Side-chain changes in a minibinder directed at a PadR-family regulator

The target was a DNA-binding transcriptional regulator of the PadR family from Pseudonocardia, possibly represented here by a single domain. Its binding site combined a largely helical surface with neighbouring strands and loops. All structures and effects on binding described here were computed, and none was measured.

Target sequence: MPQQPTDADLVVLGLLAERPRHAYDLEAVIDERGVRRWTSLAFSSLYYVLNRLEQRGLVSSERAPGGAKARRVYRLTDAGHAACAEGTRQRIAEVPPRHAPVLVGMANSPLLPPGELARALAERRSAVEQELAELRRVRARQEPLPRAARAIFDHSEAQLGAELRWTEQVLTDTPEES

Starting binder, 69 residues: GEEERERLLNALQKLLFYYFSEDDEDRMREVMYALLENGFVDEAEWYFDNYFDDDDENADIREEIERRK

The predicted pose of the binder on its target:
Amino acid sequence: MPQQPTDADLVVLGLLAERPRHAYDLEAVIDERGVRRWTSLAFSSLYYVLNRLEQRGLVSSERAPGGAKARRVYRLTDAGHAACAEGTRQRIAEVPPRHAPVLVGMANSPLLPPGELARALAERRSAVEQELAELRRVRARQEPLPRAARAIFDHSEAQLGAELRWTEQVLTDTPEES
Amino acid sequence: GEEERERLLNALQKLLFYYFSEDDEDRMREVMYALLENGFVDEAEWYFDNYFDDDDENADIREEIERRK
Repeated sequence: MPQQPTDADLVVLGLLAERPRHAYDLEAVIDERGVRRWTSLAFSSLYYVLNRLEQRGLVSSERAPGGAKARRVYRLTDAGHAACAEGTRQRIAEVPPRHAPVLVGMANSPLLPPGELARALAERRSAVEQELAELRRVRARQEPLPRAARAIFDHSEAQLGAELRWTEQVLTDTPEES
Repeated sequence: GEEERERLLNALQKLLFYYFSEDDEDRMREVMYALLENGFVDEAEWYFDNYFDDDDENADIREEIERRK
């Protein structure tokens, strides 16, 4: 039974596909690239991820020659390269179900006292505007962007833009008097 | 419980990385003892092998790891 790599697994596999790395280098690159900003899972521990990948034969590690306690360098195995390619293709091709808590709230919105829907939507608009502003600041700091990073930021901005347009449309349609 | 243990391990790992990036070996050693005191022996061994030189200055950490295994 093949086990599917998690998002954290694929991040690590992808970084090792670029080049072999020490564990501390992996942590530094994850921080530098802001990976935790756009993954749905918190990246909690490289210890656990690297051990799992090594146990599955997707990654190997070794110390420097000469008997010193030189720090380990991790690299992909052939199986690791194959799993990375397959998992990457699958993540790009699949369209999973989407969950939107705001829609649950909207379904119950007729239960709200007068004015509360408009107030909640105004709060949402402000929060989305603030997230857009922050995303743009983060993006500006990382320029120039490689193509893949640009696509990730474009996707995030498109999502927040769509959220903003939807929120404003519902606000416009929400009666103030009843 | 297990969630509390995972949160503690994550916090200690983040501190270790932070002190490593600051080249603050004294604080790194404090984090290692915290890992050991909280029963994260296998994790401490992994972090020792990945973040420390195995020299005389760090021999006490290696000995404590071996004692708790």

On the target, the site included Ala23, Tyr24, Glu27 and Ala28, a second stretch from Ala42 to Asn51, and a region from Arg63 to Tyr74 containing a basic loop. The starting binder met it through Phe17 and Phe20 in helix 1, Glu43, Trp46 and Asn50 in helix 3, and Tyr51 and Asp53 in the following loop. Each candidate carried mutations in the binder and was compared with the parent, meaning the best design up to that point.

1. W46L+R62Y produced a large predicted loss, and the parent was retained. Binder Trp46 had rested against target Ala23, Tyr47 and Leu50 and hydrogen-bonded to Tyr74, whereas binder Arg62, in helix 4, had no stable contact. The candidate could not be placed reliably on the target. Leucine is smaller than tryptophan and lacks its ring NH, making position 46 the likelier cause, although the mutations were not separated.

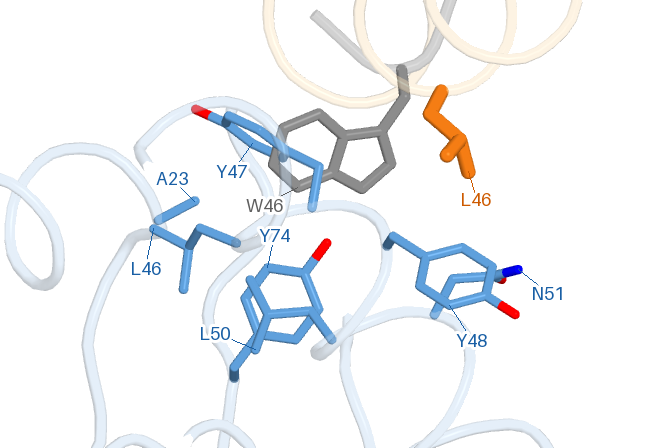
W46L beside target Ala23, Tyr47, Leu50 and Tyr74, with the old side chain in gray, the new one in orange and target residues in blue. The close-ups each come from a single predicted structure, whose polar contacts are dashed; some don't hold up in repeat predictions, and the text doesn't count them.

2. With N10H+Y51K, predicted affinity was far lower, and the candidate was discarded. Binder Asn10, in helix 1, had only grazed target Ser44 and Ser45. Binder Tyr51 had lain against target Tyr24 and formed a backbone hydrogen bond to Arg71. No dependable binding mode remained. Exchanging an aromatic ring for a positive charge near an arginine may have been costly, but the histidine could also have contributed.

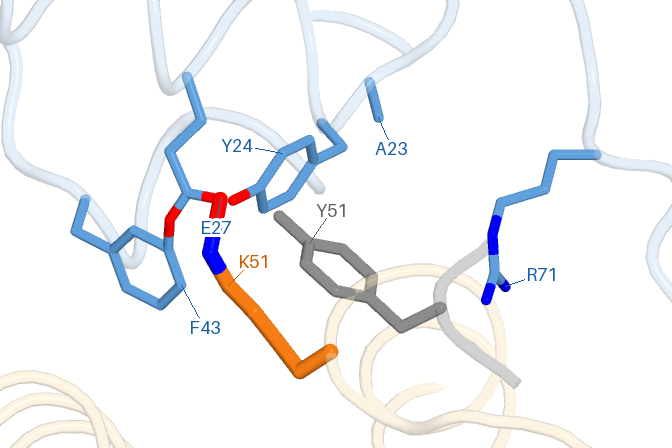
Y51K with target Ala23, Tyr24, Glu27 and Arg71.

3. The modelled interface deteriorated sharply with F20Y+D42Y+Y47W, which was set aside. Binder Phe20 had contacted target Tyr24, while binder Asp42 and Tyr47, both in helix 3, had only brushed target Tyr47. All three replacements added bulk and might have crowded the interface or the binder's own helices. Without a credible model of the complex, the cause could not be located.

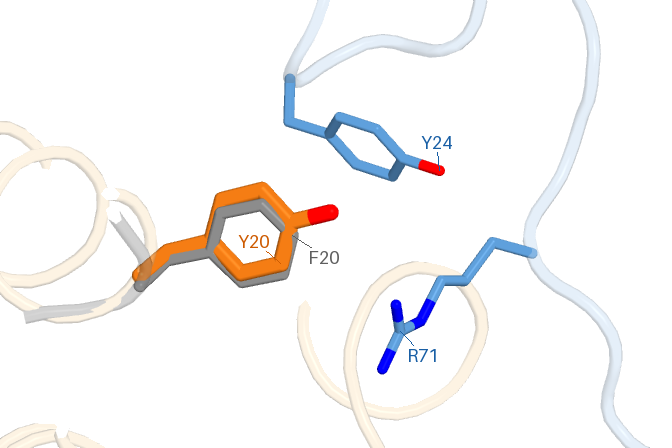
F20Y, laid onto the parent's pose, with target Tyr24 and Arg71.

4. F20L+Y47P was also predicted to bind far more weakly and was not kept. Leucine removed the binder ring that had met target Tyr24, and the position of the binder became uncertain. Binder Tyr47 had made little contact, but proline cannot donate a backbone hydrogen bond and may have disrupted helix 3, which also carried Trp46.

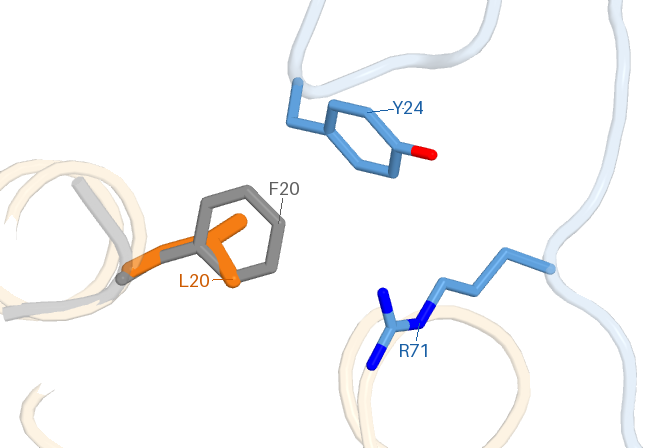
F20L, superimposed on the parent's pose, near target Tyr24 and Arg71.

5. Q13H left predicted affinity essentially unchanged, so the parent stood. In helix 1, Gln13 had scarcely reached target Ser44. The histidine settled against target Phe43 and Ser44 and hydrogen-bonded to the Phe43 backbone, while binder Leu9 and Asn10 gained contacts with Ser44. These additional contacts did not translate into a predicted advantage.

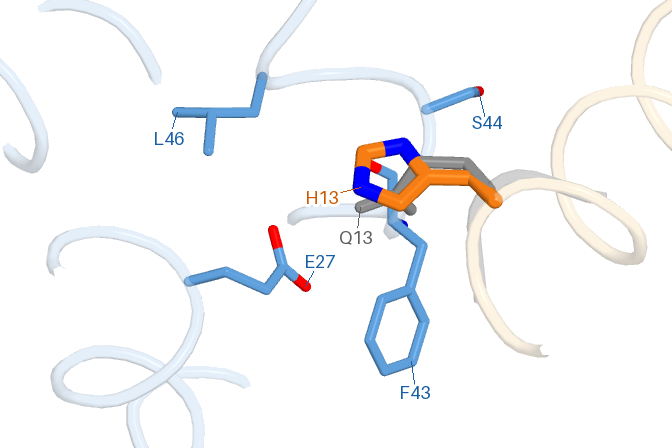
Q13H among target Glu27, Phe43, Ser44 and Leu46.

6. A predicted loss followed F20M+Y47F+D53T, and the candidate was dropped. No reliable pose was obtained. The mutations removed the binder's aromatic contact with target Tyr24, the hydroxyl of binder Tyr47, and the salt bridge from binder Asp53 to target Arg71. As in candidates 3 and 4, binder positions 20 and 47 changed together, so their effects could not be distinguished.

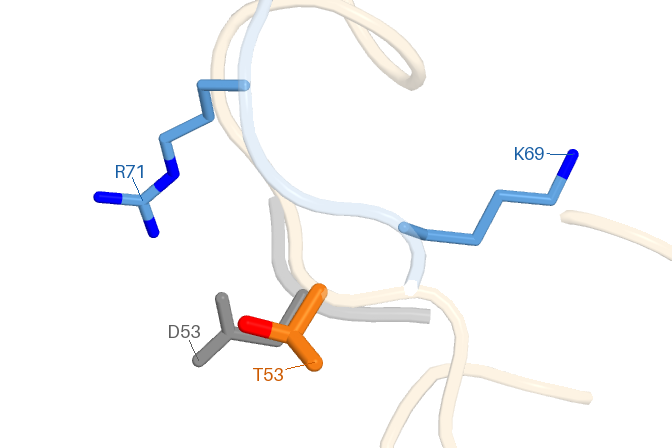
D53T, overlaid on the parent's pose, with target Lys69 and Arg71.

7. E43R gave a predicted gain and became the parent. Glutamate at this helix 3 position had contacted target Tyr47. Arginine kept that contact, extended to target Tyr48 and hydrogen-bonded to it. Elsewhere, binder Asp49 formed a backbone hydrogen bond with target Arg72 and binder Asn50 met target Tyr74, although binder Trp46 lost contact with target Leu50. The single mutation accounted for the gain, perhaps because arginine's long chain and flat, hydrogen-donating tip suited the tyrosines better than a carboxylate did.

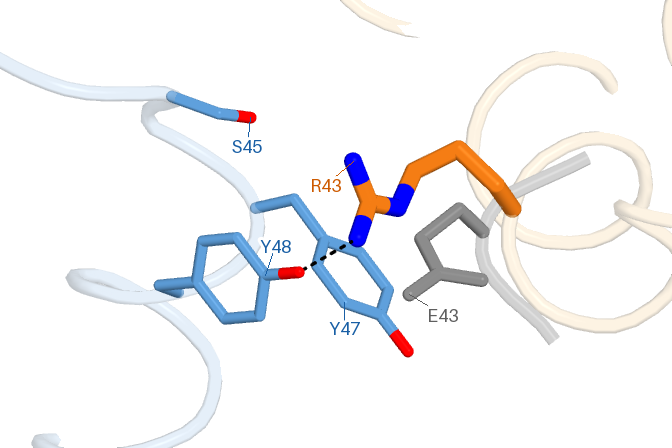
E43R facing target Ser45, Tyr47 and Tyr48.

8. D53F made no appreciable difference to predicted binding and was not adopted. The binder loop exchanged its salt bridge with target Arg71 for a phenyl ring lying against the same residue, and binder Phe20 also reached Arg71. An arginine can pair with either an acid or an aromatic face, so the new packing may have offset the lost charge pair.

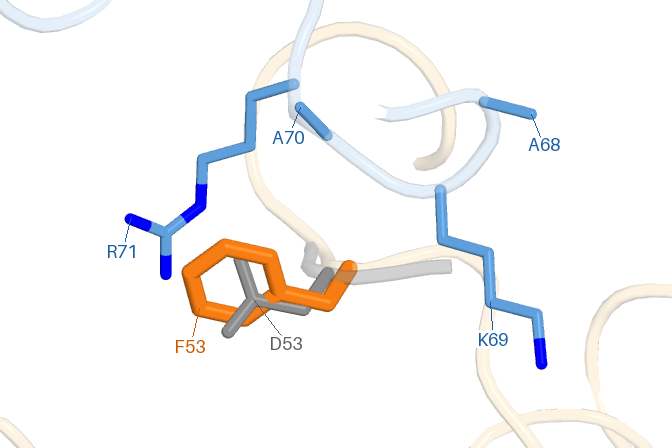
D53F beside the target loop from Ala68 to Arg71.

9. Predicted affinity was lower for F52E+D53Y, leaving the parent in place. Binder Phe52 had skimmed target Arg63 and Arg71. Glu52 took over the salt bridge to Arg71, while Tyr53 only grazed target Ala68. Binder Phe17 and Ser21 gained contact with target Tyr24, and binder Glu25 paired with target Lys69, but binder Trp46 no longer met target Leu46. Moving the acid along the loop may have shifted the binder unfavourably, though the contacts did not clearly explain the loss.

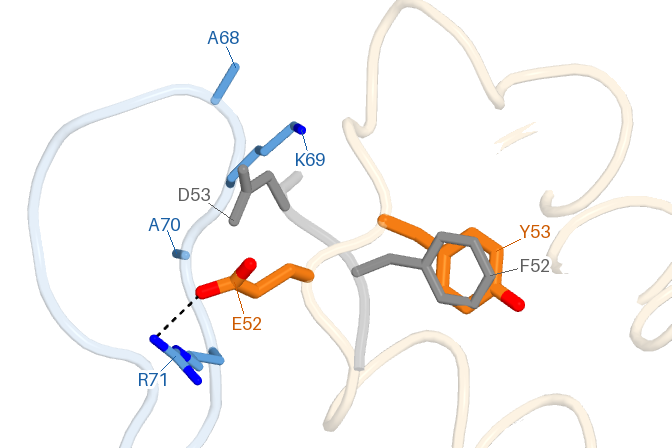
F52E+D53Y with target Ala68, Lys69, Ala70 and Arg71.

10. F17Q+R43K+Y51E brought a large predicted loss and was rejected. In the parent, Phe17 had covered target Glu27 and Ala28, Arg43 had engaged target Tyr47 and Tyr48, and Tyr51 had met target Tyr24. The candidate had no well-defined placement. Replacing two interface rings with polar side chains probably removed too much packing surface, and lysine lacks arginine's flat tip, but no mutation could be singled out.

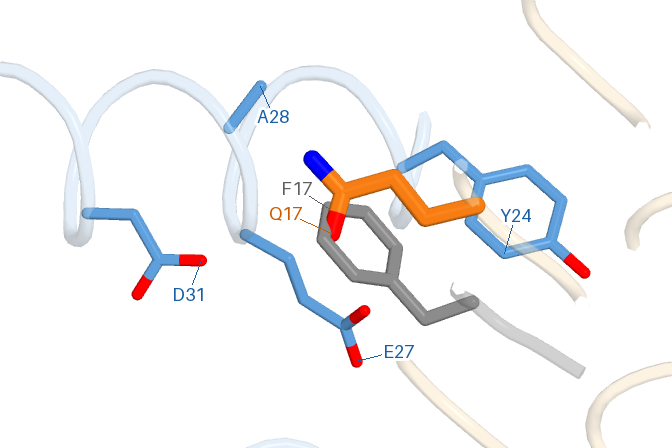
F17Q with target Tyr24, Glu27, Ala28 and Asp31.

11. The modelled interface improved with Q13A+F20K+F52G, and all three mutations were carried forward. Ala13 sat against target Phe43 and Ser44, where glutamine had made no lasting contact in the parent. Binder Asn10 gained hydrogen bonds to the backbone of both residues, and binder Glu6 gained one to target Tyr48, suggesting that the small side chain let helix 1 approach more closely. Lys20 preserved the contact with target Tyr24 despite the nearby like charge of Arg71, showing that a ring was not essential there. Gly52 remained marginal, and binder Asp49 and Asn50 lost their links to target Arg72 and Tyr74. The gain belonged to the combination.

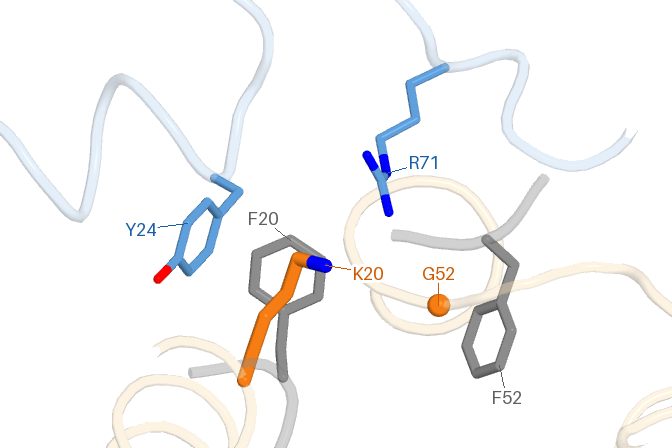
F20K+F52G near target Tyr24 and Arg71.

12. L9F+D53F was predicted to bind more tightly and replaced the parent. In helix 1, Leu9 had barely reached target Ser44 and Tyr48, whereas Phe9 lay against both and against Tyr47. Binder Asp53 had by then been resting on target Lys69, and Phe53 only brushed Ala68 and Lys69. Binder Glu25 and Asp54 now engaged Lys69, and binder Asn10 added a hydrogen bond to target Ser44. Binder Arg43 gave up its packing against target Tyr48 and its bond to the Ser44 backbone. Because D53F had been neutral in an earlier parent, the ring at position 9 was the more plausible source of the gain, although it was never tested alone.

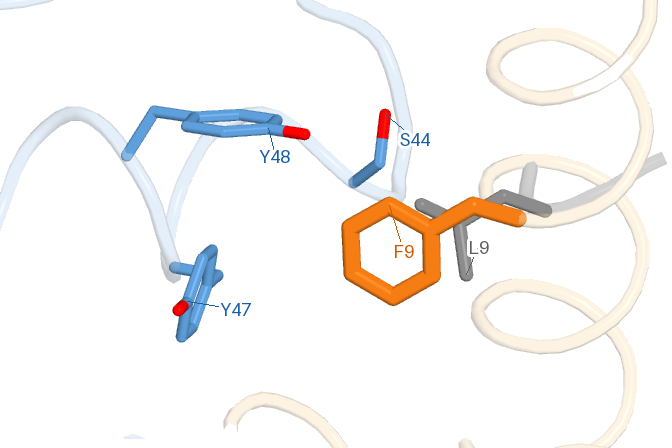
L9F with target Ser44, Tyr47 and Tyr48.

13. For E6Q+Y19A+R43Q, predicted affinity was about the same, and the parent was kept. Gln6 maintained the helix 1 hydrogen bond to target Tyr48, and binder position 19 had no consistent contact before or after. Gln43 still met target Tyr47 but lacked arginine's hydrogen bond to Tyr48. That bond may have mattered less once binder positions 6 and 9 also engaged this tyrosine.

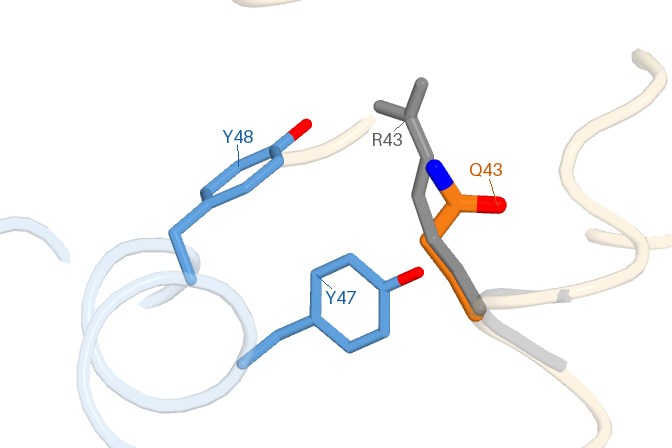
R43Q beside target Tyr47 and Tyr48.

14. E6Q alone produced neither a predicted gain nor a loss and was not carried forward. Glutamine retained the hydrogen bond to target Tyr48, leaned against that residue and also bonded to target Ser44. Both an acid and an amide can accept a hydrogen bond from tyrosine, so the negative charge appeared dispensable.

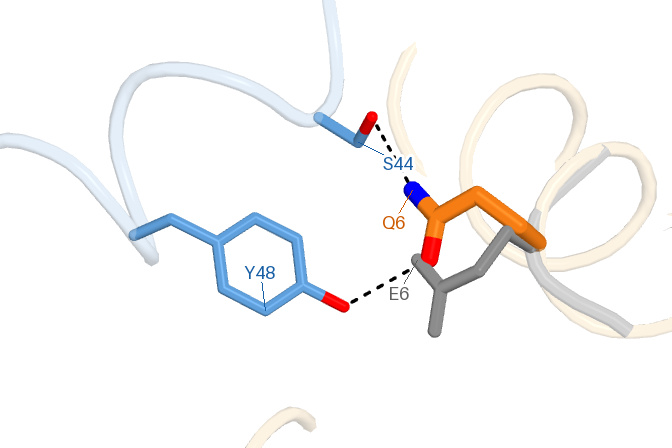
E6Q near target Ser44 and Tyr48.

15. With N10E+Y47K the modelled interface deteriorated greatly, and the parent remained. Glu10 kept hydrogen bonds to target Ser44 and the backbone of Phe43 and Ser44, and extended its packing to Ala42 and Phe43. Binder position 47 stayed peripheral, while binder Asp54 lost contact with target Lys69. These modest changes did not explain so large a predicted loss. Burying a charge at position 10 may have been costly, or binder Tyr47 may have supported the binder's own fold.

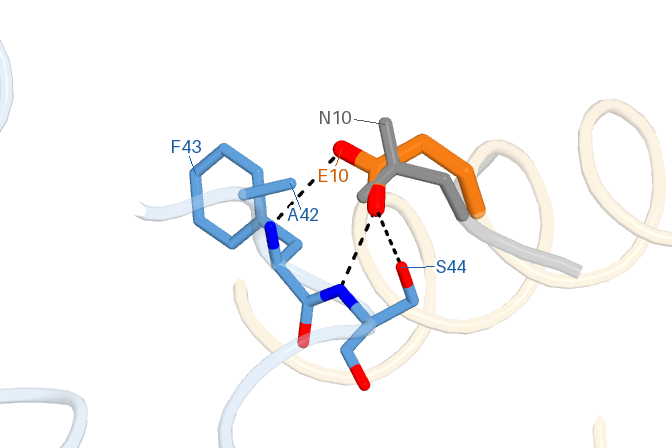
N10E against target Ala42, Phe43 and Ser44.

16. Y18L+R43Q+D55L was predicted to bind about as well as the parent, which was retained. Binder position 18 remained without stable contact, and Gln43 again kept target Tyr47 while losing the bond to Tyr48. In the binder loop, Leu55 gave up the salt bridge to target Arg63, lay along Ala68 to Ala70 and formed a backbone hydrogen bond with Ala68. Binder Phe48, Gly52 and Phe53 gained contacts with target Ala70, while binder Glu25 and Asp54 released Lys69. One arrangement of the loops seemed to substitute for another.

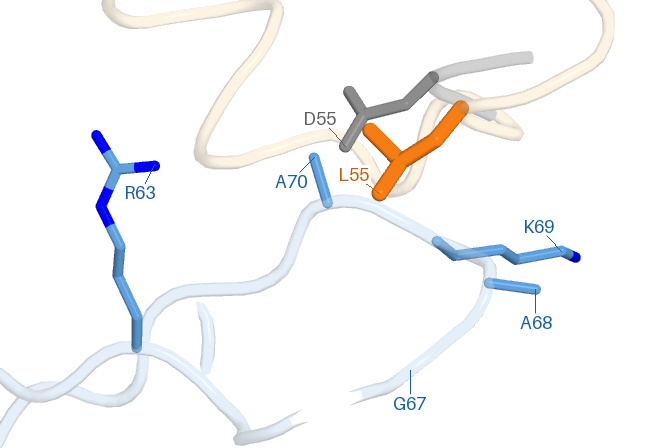
D55L with target Arg63 and the loop from Gly67 to Ala70.

17. No clear predicted change accompanied F53L, and it was not adopted. Like phenylalanine, leucine only skirted target Ala68 and Lys69, while binder Asp55 gained contact with Ala68. The ring at this loop position therefore appeared to contribute little.

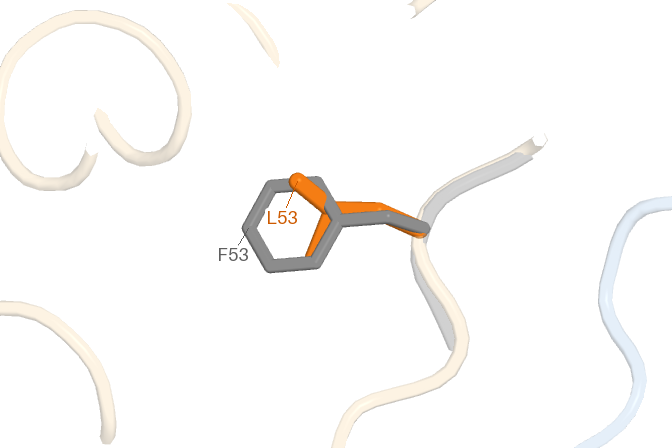
F53L, with no target residue close enough to be drawn.

The best design overall was candidate 12, which combined L9F+Q13A+F20K+E43R+F52G+D53F. Its predicted affinity was far higher than that of the starting binder, and its interface was modelled with confidence.

Final sequence: GEEERERLFNALAKLLFYYKSEDDEDRMREVMYALLENGFVDRAEWYFDNYGFDDDENADIREEIERRK

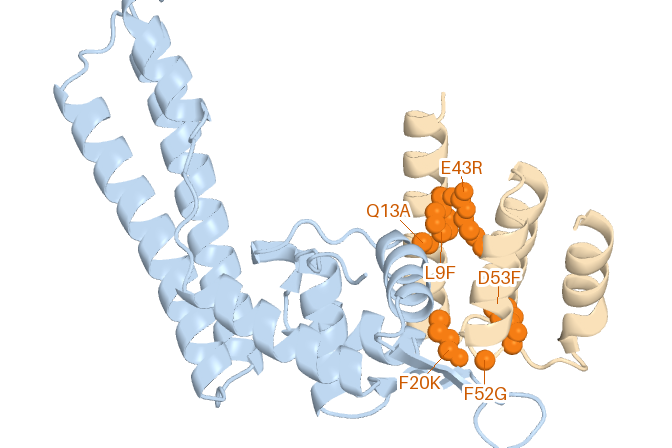
The final complex, with the target in pale blue, the binder in pale orange and the side chains that differ from the start as orange spheres.

For this target, the predictions favoured an interface carried by binder helices 1 and 3. Helix 1 presented an acid or amide at position 6 to target Tyr48, and an aromatic ring at 9 to Ser44, Tyr47 and Tyr48. Asn10, a small Ala13 and Lys14 fitted around target Phe43 and Ser44, while binder Phe17 spanned Tyr24, Glu27, Ala28, Asp31 and Phe43. In helix 3, Trp46 packed against target Ala23, Leu46, Tyr47 and Leu50 and hydrogen-bonded to Tyr74. Binder position 43 favoured arginine over glutamate, with glutamine tolerated later. Binder Tyr51 and Lys20 met target Tyr24, and binder Glu25 and Asp55 paired with target Lys69 and Arg63, although those salt bridges appeared replaceable and position 53 accepted several side chains.

The predictions argued against shrinking binder Trp46, making Phe17 polar, placing a charge at 51, or replacing Asn10 or Tyr47. These cautions all came from combined mutations and so remained inferences. Extra contacts alone were an unreliable guide, since several candidates gained them without any rise in predicted affinity.